A binder for this site on a DUF2845 domain-containing protein from Geobacteraceae faces a mixed chemical problem. The target's strands and loops set hydrophobic side chains among polar groups and exposed backbone, so the binder has to cover the greasy parts while replacing the hydrogen bonds that the polar parts make with water.

Target sequence: MRFLGAITLSFLLALPAWATENPTMICPKGIVSDGDYQVEVLAKCGEPAAKIRREEKRFEKVRDGGREKTLASTVTVDEWTFNFGPQEFLQLVVIEDGRVKRIESLGYGY

Starting binder, a 78-residue miniprotein: GLSARELSRLQRRLGRMAKREYLAALRREGAKGPRGLSPDAQYIYEIYRAAETLDLTERDVRILMRDVRRAARKVRAQ

This is the structural model for those sequences.
Amino acid sequence: MRFLGAITLSFLLALPAWATENPTMICPKGIVSDGDYQVEVLAKCGEPAAKIRREEKRFEKVRDGGREKTLASTVTVDEWTFNFGPQEFLQLVVIEDGRVKRIESLGYGY
Amino acid sequence: GLSARELSRLQRRLGRMAKREYLAALRREGAKGPRGLSPDAQYIYEIYRAAETLDLTERDVRILMRDVRRAARKVRAQ
């Protein structure tokens, strides 16, 4: 009985702190929020410093006639990085199918 | 909506809120300026700057006031 030690490993899971999701991005002509159209991001923020476009497969299970089916679809994802200078954060804007999905701060810009 | 005068007052109120929370975050985190703050405290600093430098809409001001309160709670909880 005296050889069983409980070792909690809960403190071993530390999330990386290199990115932080924020509800908005502050731009020269207004703020950008989740759900904004991609064209609004351009109007408020100007051209991003970097653009990456990729396609991502999504899988969804649905029931059709009492049977379970897996549907595959393709989402166009635009990743736009904005640099507002060395005293502000680099901002990553993730855009899916032409609308802002999330915004992440990546540390100081340049 | 708000008149220009009323919007100006609301935006100045946002600026005071954000400044107060930014200065409190500097003390709590032992930082001397915005570089080196936690991400939530840095977001508060950016809102303070926006309130000082941009012409914000009423909608923007109200959103950012909510964001300051939310971020400040996270800074205090850390």

All structures and binding outcomes here are computed, and none has been measured. Each trial makes substitutions in the parent sequence, the best design so far, and is compared with it.

Trial 1. In the binder's second helix, Pro39 rests on target Thr20, while Glu46 grazes target Ile26, Glu88, Phe89 and Gln91. How does P39L+E46M alter the way the binder recognises the target?

Prediction: Recognition worsens greatly, and the parent sequence stays. The variant has no reliable bound pose. Leucine may fit poorly in the space of a compact proline ring, but the effects of the two substitutions cannot be separated.

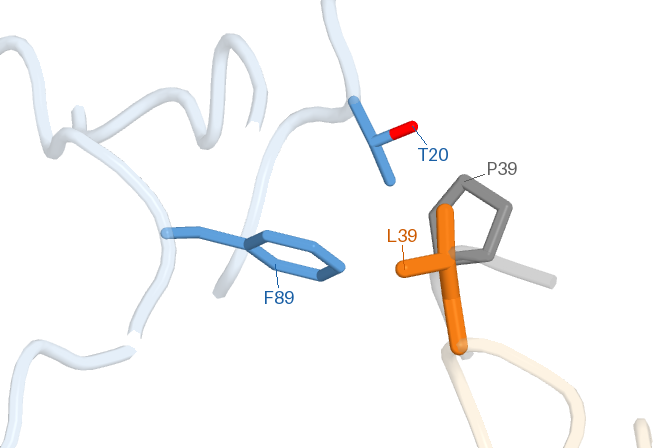
P39L beside target Thr20 and Phe89, with the old side chain gray, the new one orange and target residues blue. These views use one predicted model apiece and draw its polar contacts as dashes; the text follows the consensus of the predictions, so the two can differ.

Trial 2. In the same helix, Gln42 lies against target Phe89 and hydrogen-bonds to Tyr108, and Ala50 meets target Ile26. Is binding worse or better with Q42E+A50I?

Prediction: Far worse, and the pair is dropped. The binder cannot be placed with confidence. A charge beside aromatic rings could be costly, as could extra bulk against Ile26.

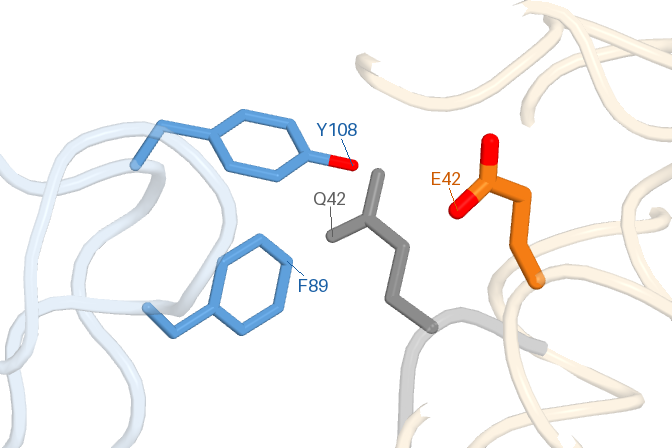
Q42E near target Phe89 and Tyr108, with the variant laid onto the earlier design's pose.

Trial 3. Arg49, also in the second helix, has no consistent contact with the target. If we make R49H, do we lose affinity?

Prediction: Yes, affinity falls sharply, so arginine stays. No dependable pose emerges, and the parent's contacts do not explain the loss. Arginine might supply longer-range attraction or support the helix better than histidine.

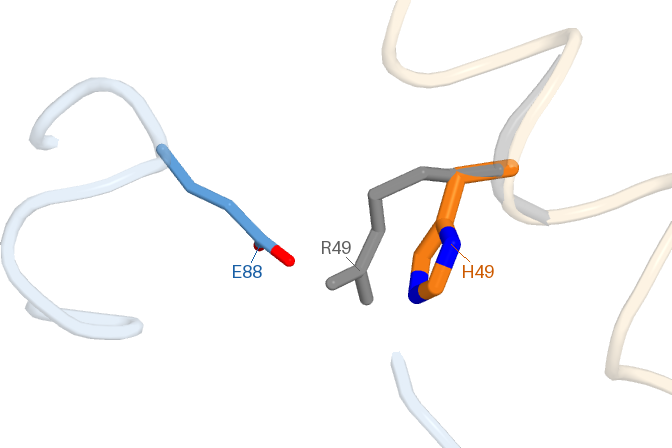
R49H with target Glu88.

Trial 4. Asp60, in the binder's third helix, sits against target Ile31. How does D60K alter recognition?

Prediction: It becomes much worse, and aspartate is retained. The bound arrangement is uncertain. Lysine both reverses the charge and lengthens the side chain, and either change could upset the fit.

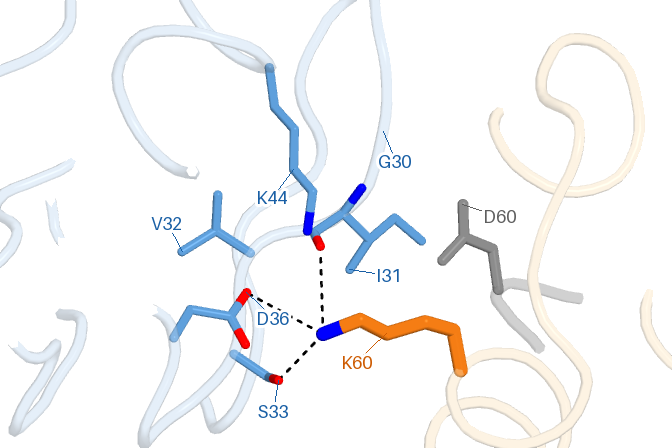
D60K among target Gly30, Ile31, Val32, Ser33, Asp36 and Lys44.

Trial 5. Arg35, in a binder loop, hydrogen-bonds to the backbone of target Pro86. It also leans on target Tyr108 and bonds to it through its own backbone. Is binding worse or better with R35E?

Prediction: Much worse, leaving the parent sequence unchanged. There is no trustworthy pose to inspect. Glutamate cannot donate a hydrogen bond as arginine does, and its negative charge may be unwelcome near target Glu88.

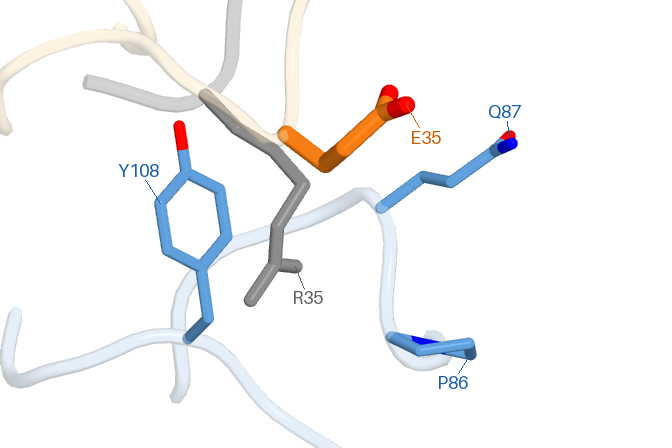
R35E beside target Pro86, Gln87 and Tyr108.

Trial 6. Binder Gln42 touches target Phe89 and hydrogen-bonds to Tyr108. If we make Q42H, do we lose affinity?

Prediction: No, we gain a great deal, and Q42H enters the parent sequence. His42 keeps the hydrogen bond and now lies against both Phe89 and Tyr108. Its flat, polar ring probably suits these aromatic neighbours while preserving glutamine's ability to hydrogen-bond.

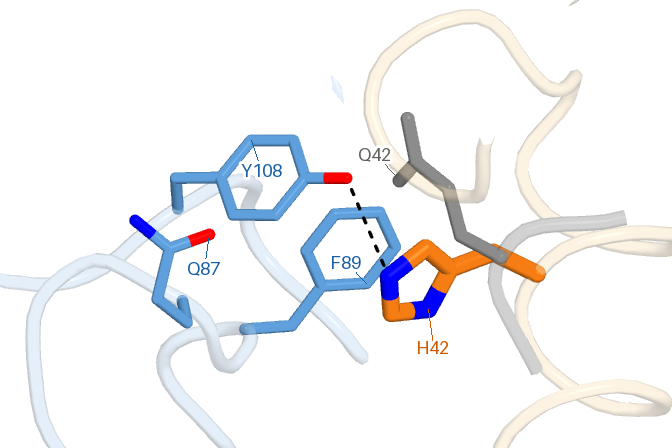
Q42H with target Gln87, Phe89 and Tyr108.

Trial 7. Binder Asp60 still contacts target Ile31. How does D60E, which keeps the charge and adds a methylene group, alter recognition?

Prediction: Recognition worsens markedly, so Asp60 remains. Glu60 touches Ile31 and hydrogen-bonds to its backbone. Binder Arg35, Pro39 and Asp67 gain contacts with target Gln87, Phe89 and Thr24 respectively, while His42 loses its bond to Tyr108. Since lysine and glutamate both fare badly, length may matter here more than charge. Added contacts need not make a better design.

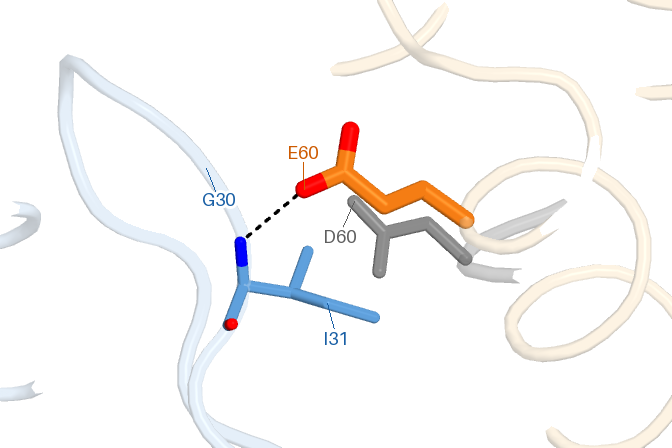
D60E beside target Gly30 and Ile31.

Trial 8. Binder Arg35 engages target Pro86 and Tyr108. Tyr43, in the second helix, covers target Asn22 and Pro23 and hydrogen-bonds to Thr24. Is binding worse or better with R35E+Y43N?

Prediction: Far worse, and neither is kept. Glu35 retains only the backbone bond to Tyr108, and Asn43 scarcely reaches Asn22. Binder His42 trades its bond to Tyr108 for one to the backbone of target Gln87, and the Pro39 and Asp67 contacts of trial 7 reappear. Thinner packing at both substituted positions is a plausible cause, though R35E was already harmful alone.

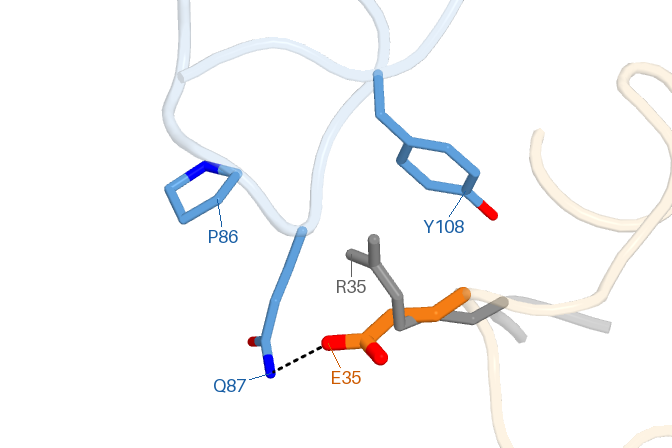
R35E with target Pro86, Gln87 and Tyr108.

Trial 9. Binder Arg35 has those same partners, whereas Arg59, in the third helix, has no regular partner on the target. If we make R35Y+R59H, do we lose affinity?

Prediction: Yes, affinity drops steeply, and the parent sequence stands. Tyr35 rests on target Tyr108 without arginine's hydrogen bonds, and His59 finds no lasting contact. The backbone of binder Gly36 now bonds to Tyr108, and Pro39 meets target Phe89. A bulky ring may shift the loop unfavourably, but removing the charge at position 59 could also contribute.

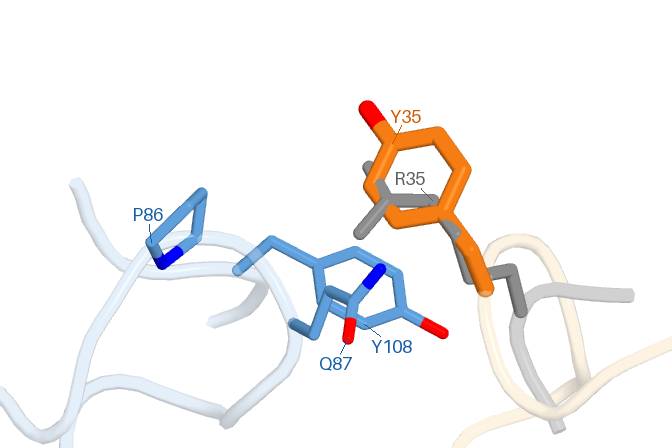
R35Y near target Pro86, Gln87 and Tyr108.

Trial 10. Binder Tyr43 spans target Asn22, Pro23 and Thr24, while Arg70, in the third helix, makes no persistent contact. How does Y43H+R70E alter recognition?

Prediction: Recognition improves, and both substitutions are carried forward. His43 still touches Asn22 and hydrogen-bonds to Thr24. Binder Leu64 now packs against Thr24, Asp67 bonds to it, and Pro39 reaches target Phe89, although His42 lets go of Tyr108. The smaller ring may let the third helix settle closer, but Glu70 could share or account for the gain.

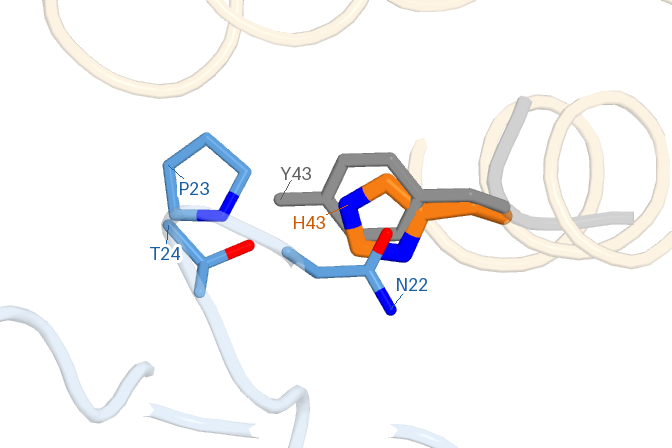
Y43H beside target Asn22, Pro23 and Thr24.

Trial 11. Binder His43 now supplies the contact with target Asn22 and a hydrogen bond to Thr24. Is binding worse or better with H43E?

Prediction: Much worse, so histidine stays. No convincing complex forms in the model. Together with the asparagine variant, this suggests that the position prefers a ring able to both pack and hydrogen-bond.

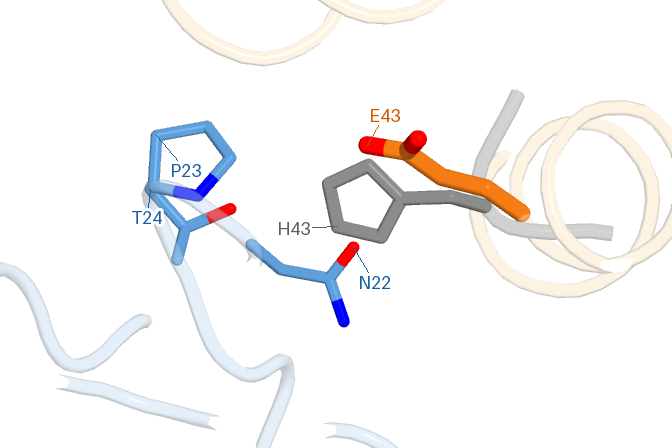
H43E with target Asn22, Pro23 and Thr24.

Trial 12. Lys74, late in the binder's third helix, only brushes target Glu21. If we make K74N, do we lose affinity?

Prediction: Yes, affinity falls, and lysine is kept. Asn74 has no stable contact, although binder His43 gains packing against target Thr24. A long, positive side chain may offer an attraction to Glu21 that a short, neutral one cannot.

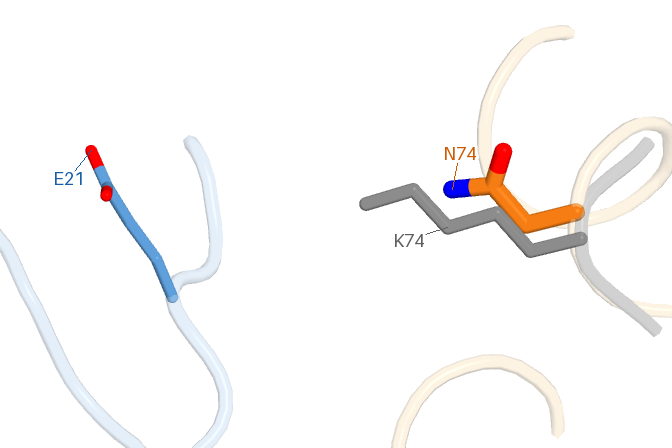
K74N with target Glu21.

Trial 13. In the current parent sequence, the loop residue Arg35 hydrogen-bonds to the backbone of target Pro86 but no longer holds Tyr108. How does R35V alter recognition?

Prediction: It improves, and R35V joins the parent sequence. Val35 nestles against target Gln87. The backbone of binder Leu37 gains a hydrogen bond to target Tyr108, and Asp40 gains one to target Thr20, while His43 loses its bond to Thr24. A small, neutral side chain may seat the loop better than glutamate or tyrosine, though those were tried in earlier parents.

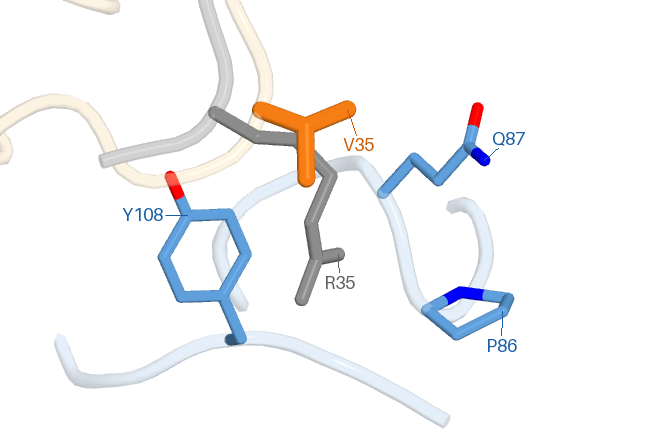
R35V beside target Pro86, Gln87 and Tyr108.

Trial 14. In the third helix, Asp67 touches target Pro23 and hydrogen-bonds to Thr24, and Lys74 now bonds to the backbone of target Glu21. Is binding worse or better with D67L+K74H?

Prediction: Far worse, and the pair is discarded. Leu67 lies against Pro23 and Thr24 without a hydrogen bond, and His74 has no steady partner. Binder Pro34 replaces Leu37 in bonding to Tyr108, and His42 and Leu54 gain packing, but Pro39 leaves Phe89 and Asp40 loses its bond to Thr20. Removing polar anchors from the third helix probably hurts, though neither substitution is tested alone.

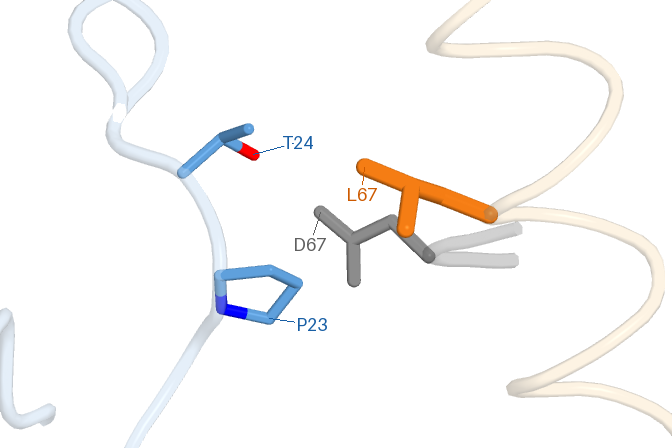
D67L near target Pro23 and Thr24.

Trial 15. Leu56, in the loop between the binder's second and third helices, presses on target Ile31. If we make L56F, do we lose affinity?

Prediction: Yes, affinity declines, so leucine remains. Phe56 still meets Ile31, as does binder Ile63, and His43 regains its bond to Thr24 while Asp40 loses its bond to Thr20. The larger ring may nudge the binder out of its preferred position.

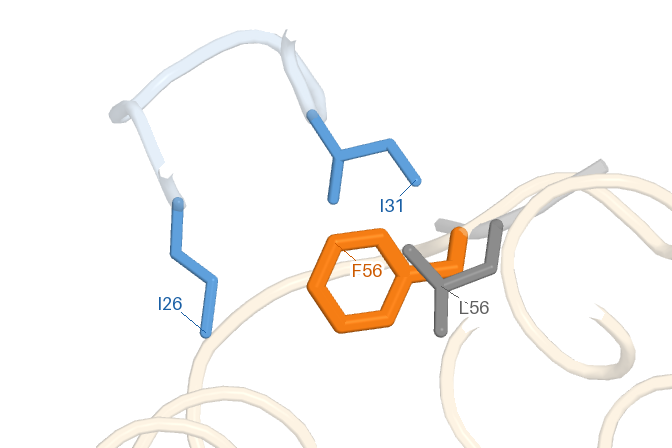
L56F with target Ile26 and Ile31.

Trial 16. Leu54, in the same loop, skims target Ile26, Cys27, Pro28, Gly30 and Ile31. How does L54I alter recognition?

Prediction: Recognition worsens, and the substitution is not kept. Ile54 skims the same residues except Ile31, which binder Leu56 also releases. Again His43 gains its bond to Thr24 and Asp40 loses its bond to Thr20. Branching nearer the backbone may reshape the loop.

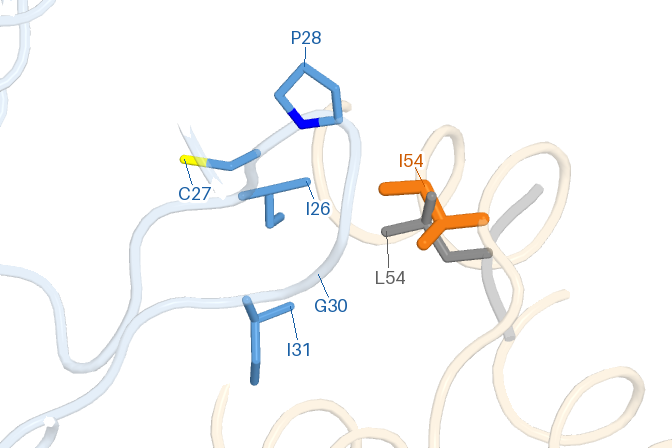
L54I beside target Ile26, Cys27, Pro28, Gly30 and Ile31.

The best design overall comes from trial 13 and carries R35V+Q42H+Y43H+R70E. It is predicted to bind far better than the starting binder, with a confidently modelled interface.

Final sequence: GLSARELSRLQRRLGRMAKREYLAALRREGAKGPVGLSPDAHHIYEIYRAAETLDLTERDVRILMRDVREAARKVRAQ

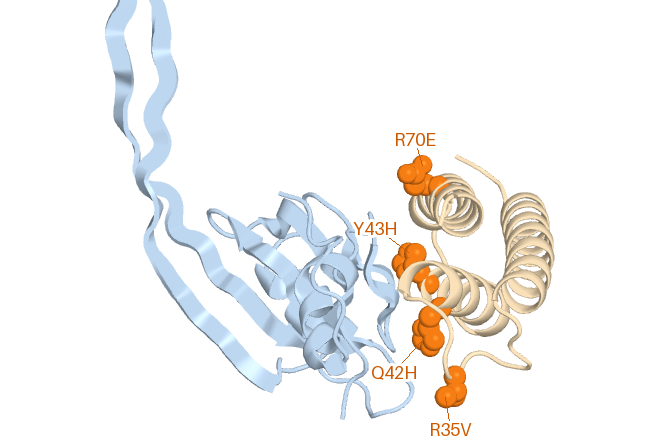
The final complex, with the target pale blue, the binder pale orange and side chains that differ from the start as orange spheres.

For this target, the predictions favour compact polar rings in the binder's second helix. His42, the clearest single gain, packs against target Glu88 and Phe89 and bonds to the backbone of Gln87, while His43 meets target Asn22. Nearby, Pro39 fits against target Trp18, Thr20 and Phe89, and Asp40 bonds to Thr20. Arg49 forms a salt bridge with target Glu88 in the final model, which may explain its earlier sensitivity. In the preceding loop, the small Val35 is favoured, with the backbones of Gly36 and Leu37 holding target Tyr108.

The predictions also favour aliphatic cover for the target's isoleucines, with Ile47 and Ala50 on Ile26 and Leu56 and Leu64 on Ile31. Along the third helix they support a short Asp60, a hydrogen-bonding Asp67 facing target Thr24, and a long Lys74 reaching target Glu21. They argue against glutamate at binder positions 35 and 43, histidine at 49, longer charged side chains at 60, asparagine at 74, and replacing Leu54 with isoleucine or Leu56 with phenylalanine.